A leucine in a loop near the C-terminus of acireductone dioxygenase sat at the heart of this nanobody's binding site, with a proline close by and backbone groups available for hydrogen bonds. All structures and binding effects described here were computed, and none was measured at the bench.

Target sequence: MAFLVRSSGAVVKDRETMEEILGTCGVSLELWPVQSTDRTAALLSRDSPGTEEVEEILSEQDRYFQKLREAHGYQTRDLVVVYPELPGLSAMLDRFRPIHYHEDDEVRYVVDGEGVFGFVLPDGDQVELLVEKGDFIRVPRLLEHWFRLTETRRIKAIRYFTGTAGWVPVYTGTPSLFSGETARTA

Starting nanobody: DVQLVESGGGLVQAGGSLRLSCAASGFTISTSNMYWGRQAPGKGREWVSGINRYNGNKAYASSVKGRFTISRDNAKNTLYLQMNNLKPEDTALYYCAKPKPGARPTISPDSRYYWGQGTQVTVSS

Modelled complex:
Amino acid sequence: MAFLVRSSGAVVKDRETMEEILGTCGVSLELWPVQSTDRTAALLSRDSPGTEEVEEILSEQDRYFQKLREAHGYQTRDLVVVYPELPGLSAMLDRFRPIHYHEDDEVRYVVDGEGVFGFVLPDGDQVELLVEKGDFIRVPRLLEHWFRLTETRRIKAIRYFTGTAGWVPVYTGTPSLFSGETARTA
Amino acid sequence: DVQLVESGGGLVQAGGSLRLSCAASGFTISTSNMYWGRQAPGKGREWVSGINRYNGNKAYASSVKGRFTISRDNAKNTLYLQMNNLKPEDTALYYCAKPKPGARPTISPDSRYYWGQGTQVTVSS
Repeated sequence: MAFLVRSSGAVVKDRETMEEILGTCGVSLELWPVQSTDRTAALLSRDSPGTEEVEEILSEQDRYFQKLREAHGYQTRDLVVVYPELPGLSAMLDRFRPIHYHEDDEVRYVVDGEGVFGFVLPDGDQVELLVEKGDFIRVPRLLEHWFRLTETRRIKAIRYFTGTAGWVPVYTGTPSLFSGETARTA
Repeated sequence: DVQLVESGGGLVQAGGSLRLSCAASGFTISTSNMYWGRQAPGKGREWVSGINRYNGNKAYASSVKGRFTISRDNAKNTLYLQMNNLKPEDTALYYCAKPKPGARPTISPDSRYYWGQGTQVTVSS
């Protein structure tokens, strides 16, 4: 399950409490159960699904995409697949690990694995949120945030787009003050 | 009223040192993450350093790491920046900053902070 870590080291696992804290900075976190068959589960277990396999994964979740299209004008989607041997992984991580913002909302639906989002809250606290399979997250435009992998270095996420522009990070240089530990306990 | 008043700037030779102070009023400094930023002539404002309110964890811009040290004195409600081995590139107006509680998440990041008036640091070669 998703959980939030404050810079004090406090861990928040209660979903309503996490949503309240995230709501102060405009982040929404929802639970969207990943729709799967035995076929789709097998596809999600692969590190490098082919083009047709990617479309199968995306199509299985398209009931959610349809809702986003109707309610918020999202027009396209794609699948991001991250695994330890991914070519160019270090460069990709370096792009998103520093604190940055985007001019557009960032919308991600985790369909496999896990990842860590960080946020600068209005009260000045820096926090991290572990998201996993079934977590839908919207990060509002202009919010200072970062992204990193867990030790698993594995996540599959669907990205939703309202237009043709991608997400261009604007690096603010804000010092990274987060000092908590965002890891699952054994 | 939140007020942040910087002092300790001045003219210094390259290789020299200065200690900046930021006297805070209207809040207790230990309850807030605190930051130093700077603005060189003709450039945008950039962050220099920050200190975590909970555990005192510190962060620095790569250009100053190893030369500058952020600290605070909670009894005096004052933030400090010790600047050693100063370079001409460090010439700037230096500000302290604290986050504004309840700032809207969709406004400019700079607008989410209270800023002091700044103190000038000039490093001659």

That leucine was target Leu177, and the binder's Asn33 and Tyr35 lay against it while Asn52 hydrogen-bonded to its backbone. Binder Tyr35, Trp47 and Ala59 gathered around target Pro175, and CDR3 reached toward target Cys25, Leu142 and Glu144. Each candidate was compared with the reference, meaning the best design so far, and every substitution was in the binder.

The first candidate changed tyrosine 54 to tryptophan, asparagine 55 to serine and asparagine 57 to tryptophan, and was predicted to bind much more weakly. In CDR2, Tyr54 had rested on target Ser7, Ser8 and Asp125, while both asparagines met target Ser179, Asn55 through a hydrogen bond. No reliable complex emerged, perhaps because bulky indoles suited this polar patch poorly. The start remained the reference.

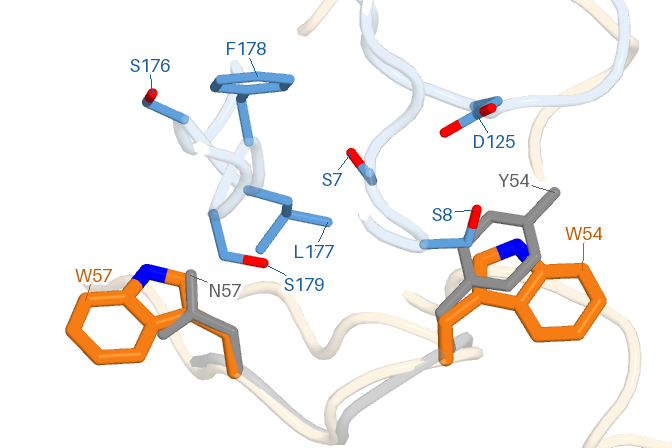
Tyrosine 54 and asparagine 57 (gray) to tryptophan (orange), overlaid on the earlier pose, with target Ser7, Ser8, Asp125 and Ser179 in blue. Only one of the repeated predictions is pictured each time, with dashes for its possible hydrogen bonds; the description keeps to bonds found in a majority of the models.

Changing lysine 58 to threonine and glycine 102 to alanine came out ahead in the prediction. Before and after, position 58 in CDR2 only grazed target Leu177, as position 102 in CDR3 did target Pro122. Elsewhere, binder Tyr54, Pro109 and Arg112 lost contacts with target Asp125, Tyr101 and Leu142, respectively. The contacts did not explain the gain, but both substitutions entered the reference.

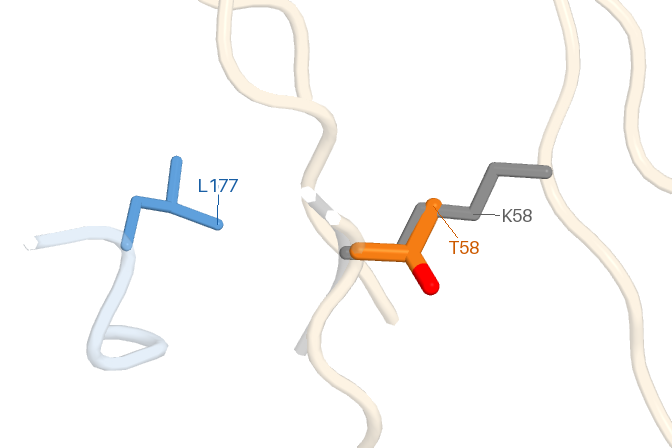
Lysine 58 to threonine, beside target Leu177.

For tyrosine 54 to valine with isoleucine 107 to tryptophan, the predicted effect was strongly negative. Tyr54 had leaned on target Ser7 and Ser8, and Ile107 in CDR3 on target Tyr101 and Leu142. The candidate could not be placed with confidence; valine may have been too short, or tryptophan too large.

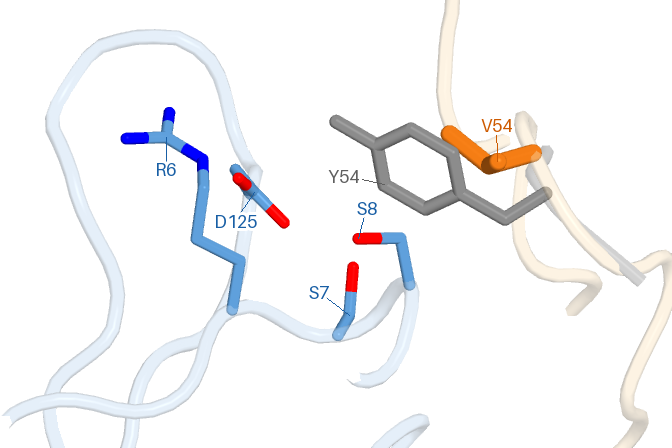
Tyrosine 54 to valine, near target Ser7 and Ser8.

The next candidate combined tyrosine 54 to phenylalanine, threonine 58 to arginine and proline 101 to alanine, and was expected to be a much weaker binder. Its placement was uncertain. Phenylalanine kept the ring that had met the target serines but lacked the hydroxyl. Binder Pro101 had only brushed target Pro122, though it may have stiffened CDR3.

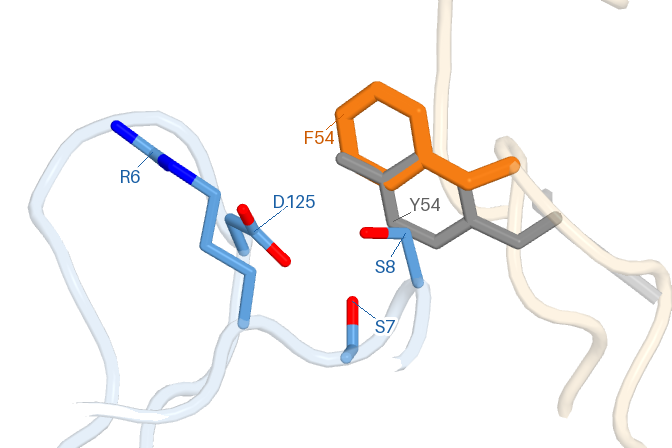
Tyrosine 54 to phenylalanine, with target Ser7, Ser8 and Asp125.

With threonine 31 to serine, asparagine 57 to lysine and isoleucine 107 to serine, the nanobody was predicted to bind much more tightly. Asn57 had scarcely reached target Leu177 and Ser179, whereas Lys57 lay along Leu177 and hydrogen-bonded to the backbone of target Phe178. Lysine plausibly suited this spot because its methylenes can cover a leucine while its amine reaches a carbonyl.

Position 31 in CDR1 had no lasting contact either way, and Ser107 gave up the isoleucine's packing against target Tyr101 and Leu142. Lys57 offered the clearest explanation, although it was not tested alone. All three substitutions were carried into the new reference.

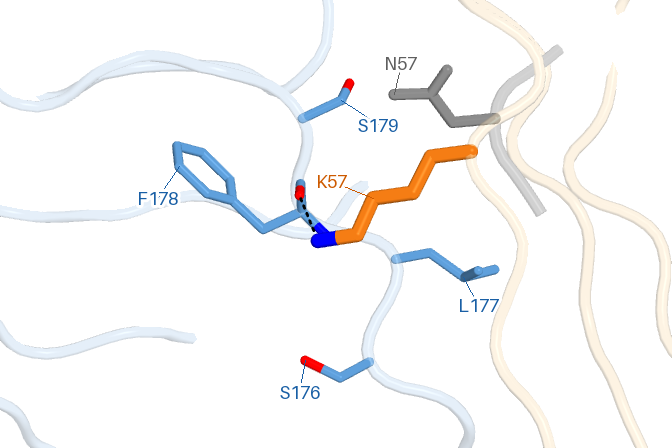
Asparagine 57 to lysine, alongside target Leu177, Phe178 and Ser179.

Changing tyrosine 54 to isoleucine, proline 101 to valine and tyrosine 113 to phenylalanine came out far behind in the prediction. A branched aliphatic group replaced the flat ring beside target Ser7 and Ser8, possibly fitting worse. Binder Pro101 and Tyr113 had only skimmed target Pro122 and Thr174, and the new contacts could not be established.

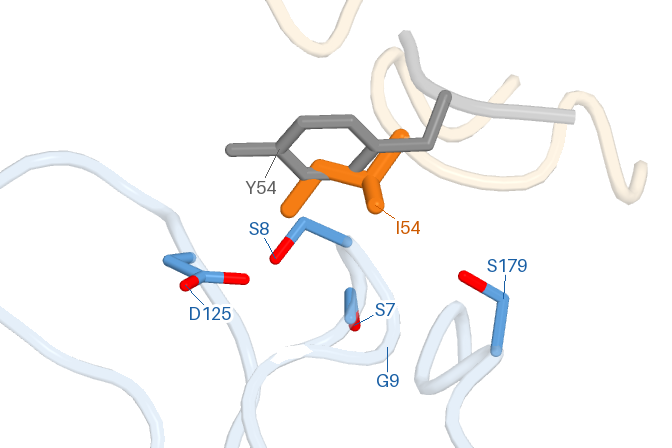
Tyrosine 54 to isoleucine, overlaid on the earlier pose near target Ser7 and Ser8.

The candidate with isoleucine 51 to tyrosine and arginine 112 to alanine was predicted to bind far more weakly. In the reference, Arg112 of CDR3 formed a salt bridge with target Glu144, which alanine could not supply. Ile51 had hardly touched target Leu177, but a larger residue might have disturbed CDR2. No dependable binding mode appeared.

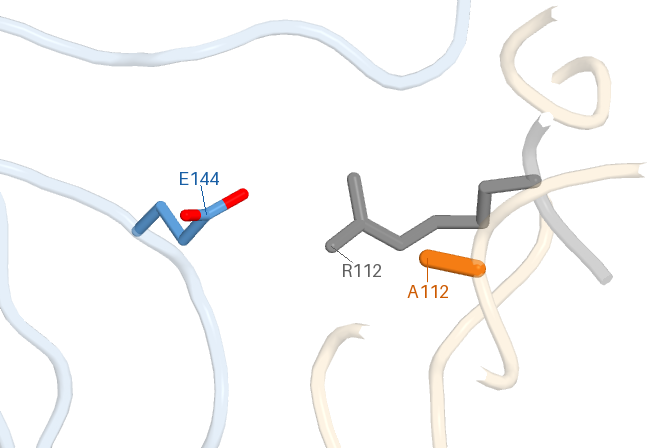
Arginine 112 to alanine, opposite target Glu144.

The predicted effect of asparagine 52 to histidine, lysine 57 to arginine and arginine 112 to tyrosine was large and negative. Asn52 had hydrogen-bonded to target Ser179 and the Leu177 backbone, and Lys57 to the Phe178 backbone. Their replacements could donate hydrogen bonds too, but with different geometry, and tyrosine lacked the charge to pair with target Glu144. The complex remained unresolved.

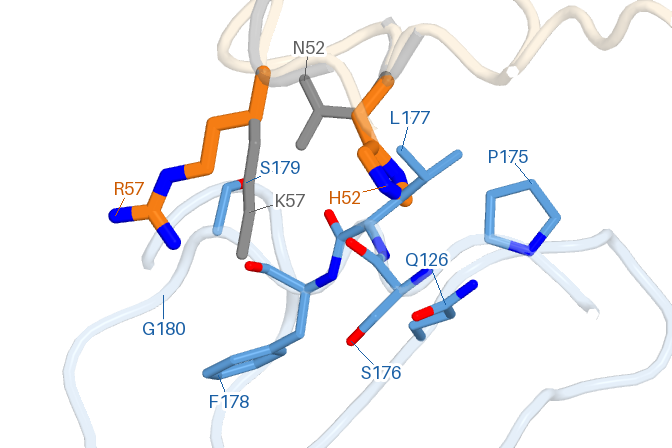
Lysine 57 to arginine and asparagine 52 to histidine, overlaid on the earlier pose by target Leu177, Phe178 and Ser179.

A candidate carrying tyrosine 35 to tryptophan, isoleucine 51 to proline and asparagine 52 to lysine was expected to be a far weaker binder. It found no convincing position. Tryptophan may have crowded target Pro175 and Leu177, where Tyr35 had fitted, while proline could have distorted the binder's strand and lysine overshot the asparagine's hydrogen-bond partners.

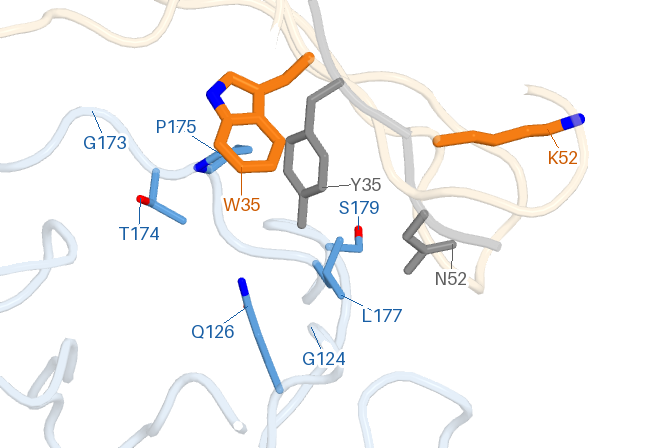
Tyrosine 35 to tryptophan and asparagine 52 to lysine, around target Pro175, Leu177 and Ser179.

Pairing alanine 59 to valine with proline 101 to glutamine came out well behind the reference in the prediction. The methyl of Ala59 had sat against target Pro175, perhaps leaving no room for branching. Without a trustworthy model, a change in CDR3 shape from losing its proline was equally plausible.

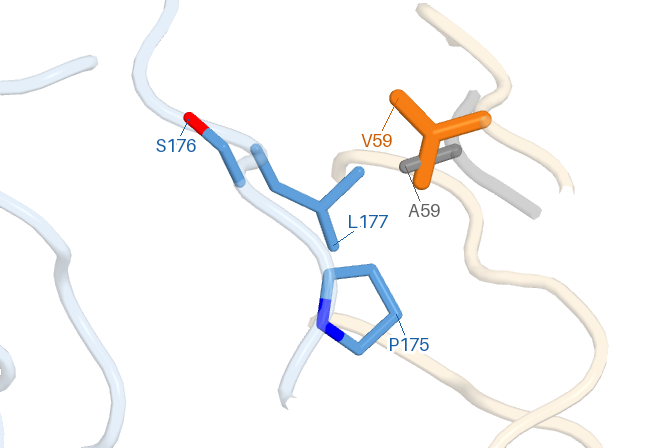
Alanine 59 to valine, next to target Pro175.

After asparagine 52 to leucine, asparagine 55 to serine and proline 101 to histidine, predicted binding was much weaker. Leucine roughly matched the size of Asn52 but could not reproduce its hydrogen bonds to target Leu177 and Ser179, suggesting that polarity mattered. The other two positions had made only glancing contacts, and the new arrangement was unclear.

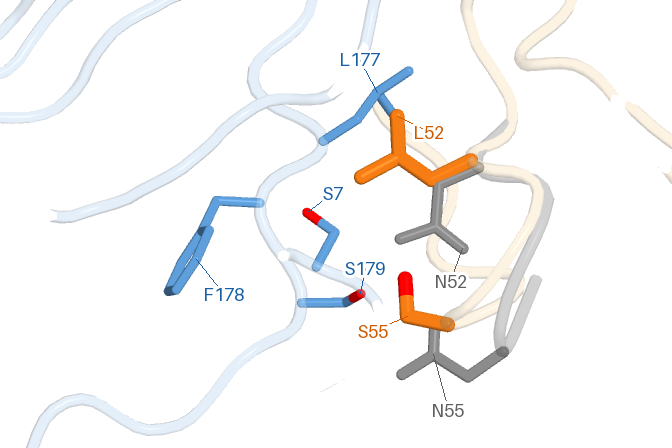
Asparagine 52 to leucine and asparagine 55 to serine, overlaid on the earlier pose near target Leu177 and Ser179.

Together, glycine 50 to tryptophan, proline 101 to methionine and threonine 106 to methionine had a strongly negative predicted effect. Gly50 had lain just within reach of target Pro175 and Leu177, where an indole probably lacked space. Thr106 in CDR3 had rested on target Leu142. No credible pose was available to separate these effects.

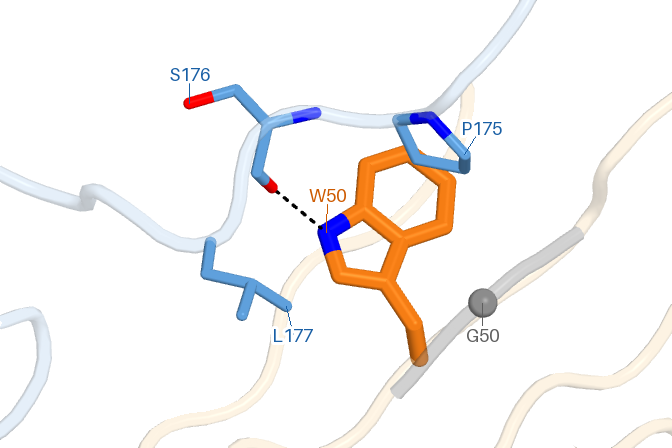
Glycine 50 to tryptophan, facing target Pro175 and Leu177.

The combination of isoleucine 51 to leucine, proline 99 to methionine and tyrosine 113 to glutamine was predicted to bind much more weakly. Pro99 in CDR3 had nestled against target Gly124. A compact ring may have suited that exposed backbone better than a long, flexible chain, though the candidate's own contacts were uncertain.

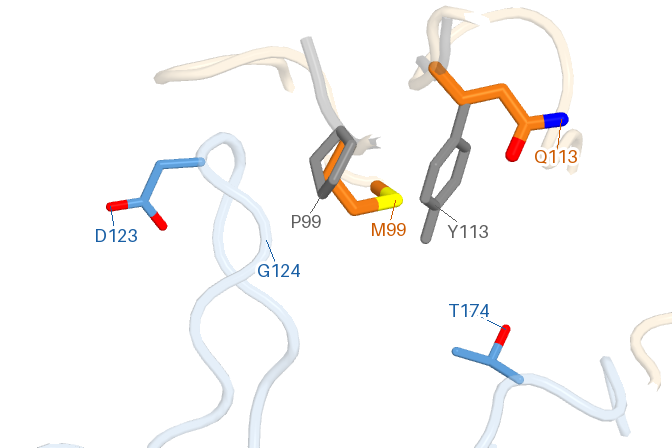
Proline 99 to methionine and tyrosine 113 to glutamine, overlaid on the earlier pose with target Gly124 and Thr174.

Another candidate changed isoleucine 51 to leucine, tyrosine 54 to asparagine and lysine 57 to asparagine, and fell far behind in the prediction. It had no well-defined placement. Asparagine at 57 had earlier made only marginal contact with the target's Leu177 loop, and shortening residue 54 probably also sacrificed packing against target Ser7 and Ser8.

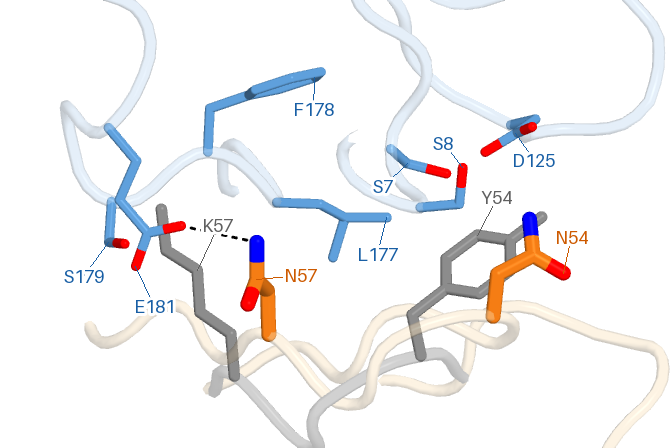
Tyrosine 54 and lysine 57 to asparagine, with target Ser7, Ser8, Leu177 and Phe178.

Changing proline 99 to asparagine, proline 101 to tyrosine and proline 105 to lysine was expected to give a much weaker binder. Pro105 had touched target Cys25 and Leu143, a nonpolar patch unlikely to welcome a charge. Removing these prolines may also have loosened CDR3, and no reliable complex was obtained.

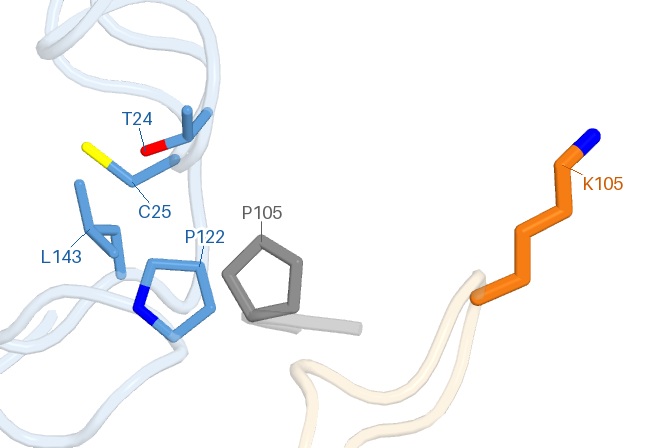
Proline 105 to lysine, overlaid on the earlier pose beside target Cys25 and Leu143.

For tyrosine 35 to phenylalanine with proline 105 to asparagine, the predicted effect was sharply negative. Phenylalanine retained a ring for target Pro175 and Leu177, while asparagine put a polar amide where proline had met target Cys25 and Leu143. With the pose in doubt, either the lost hydroxyl or the lost proline could have been responsible.

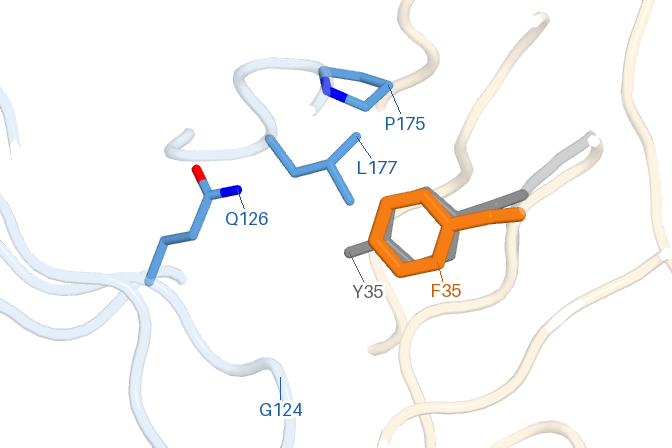
Tyrosine 35 to phenylalanine, by target Pro175 and Leu177.

The candidate with asparagine 55 to aspartate and alanine 103 to glycine was predicted to bind far more weakly. The original residues had merely grazed target Ser179 and Pro122, respectively, and the candidate could not be positioned reliably, so contacts did not explain the loss. Added negative charge or a more flexible CDR3 might have contributed.

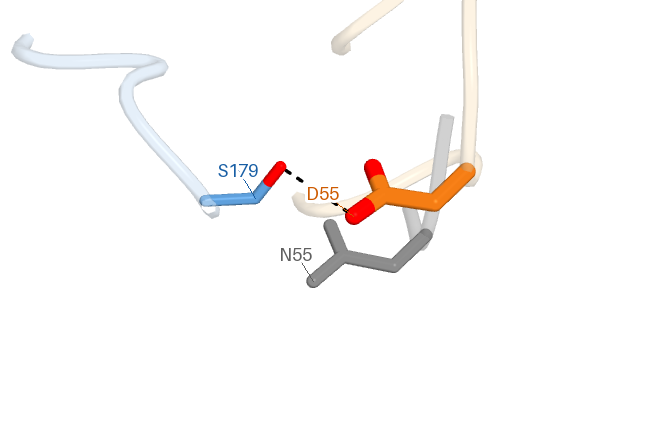
Asparagine 55 to aspartate, near target Ser179.

The best design overall was the fifth candidate, which came out far ahead of the start in the prediction and had a confidently modelled interface. It carried threonine 31 to serine, asparagine 57 to lysine, lysine 58 to threonine, glycine 102 to alanine and isoleucine 107 to serine.

Final nanobody: DVQLVESGGGLVQAGGSLRLSCAASGFTISSSNMYWGRQAPGKGREWVSGINRYNGKTAYASSVKGRFTISRDNAKNTLYLQMNNLKPEDTALYYCAKPKPAARPTSSPDSRYYWGQGTQVTVSS

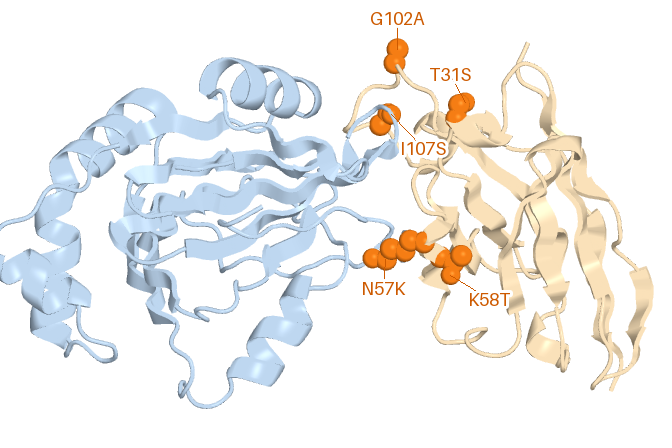
The whole final complex, with the target pale blue, the binder pale orange and side chains differing from the start as orange spheres.

The predictions favored a binder that enclosed target Pro175 and Leu177 with aromatic Tyr35 and Trp47 and small residues at 50 and 59. They also favored polar side chains reaching the target backbone: Asn33 to Gly124, Asn52 to Leu177 and the long Lys57 to Phe178. Around that core, binder Tyr54 covered the target serines, Pro99, Pro105 and Thr106 supplied compact packing, and Arg112 offered a positive charge to target Glu144.

Candidates that added bulk near target Pro175, replaced binder Asn52, Tyr54 or Arg112, or removed the CDR3 prolines at 99, 101 or 105 all fared badly. Because those substitutions always came with others, the predictions argued for avoiding them without showing that each was harmful alone.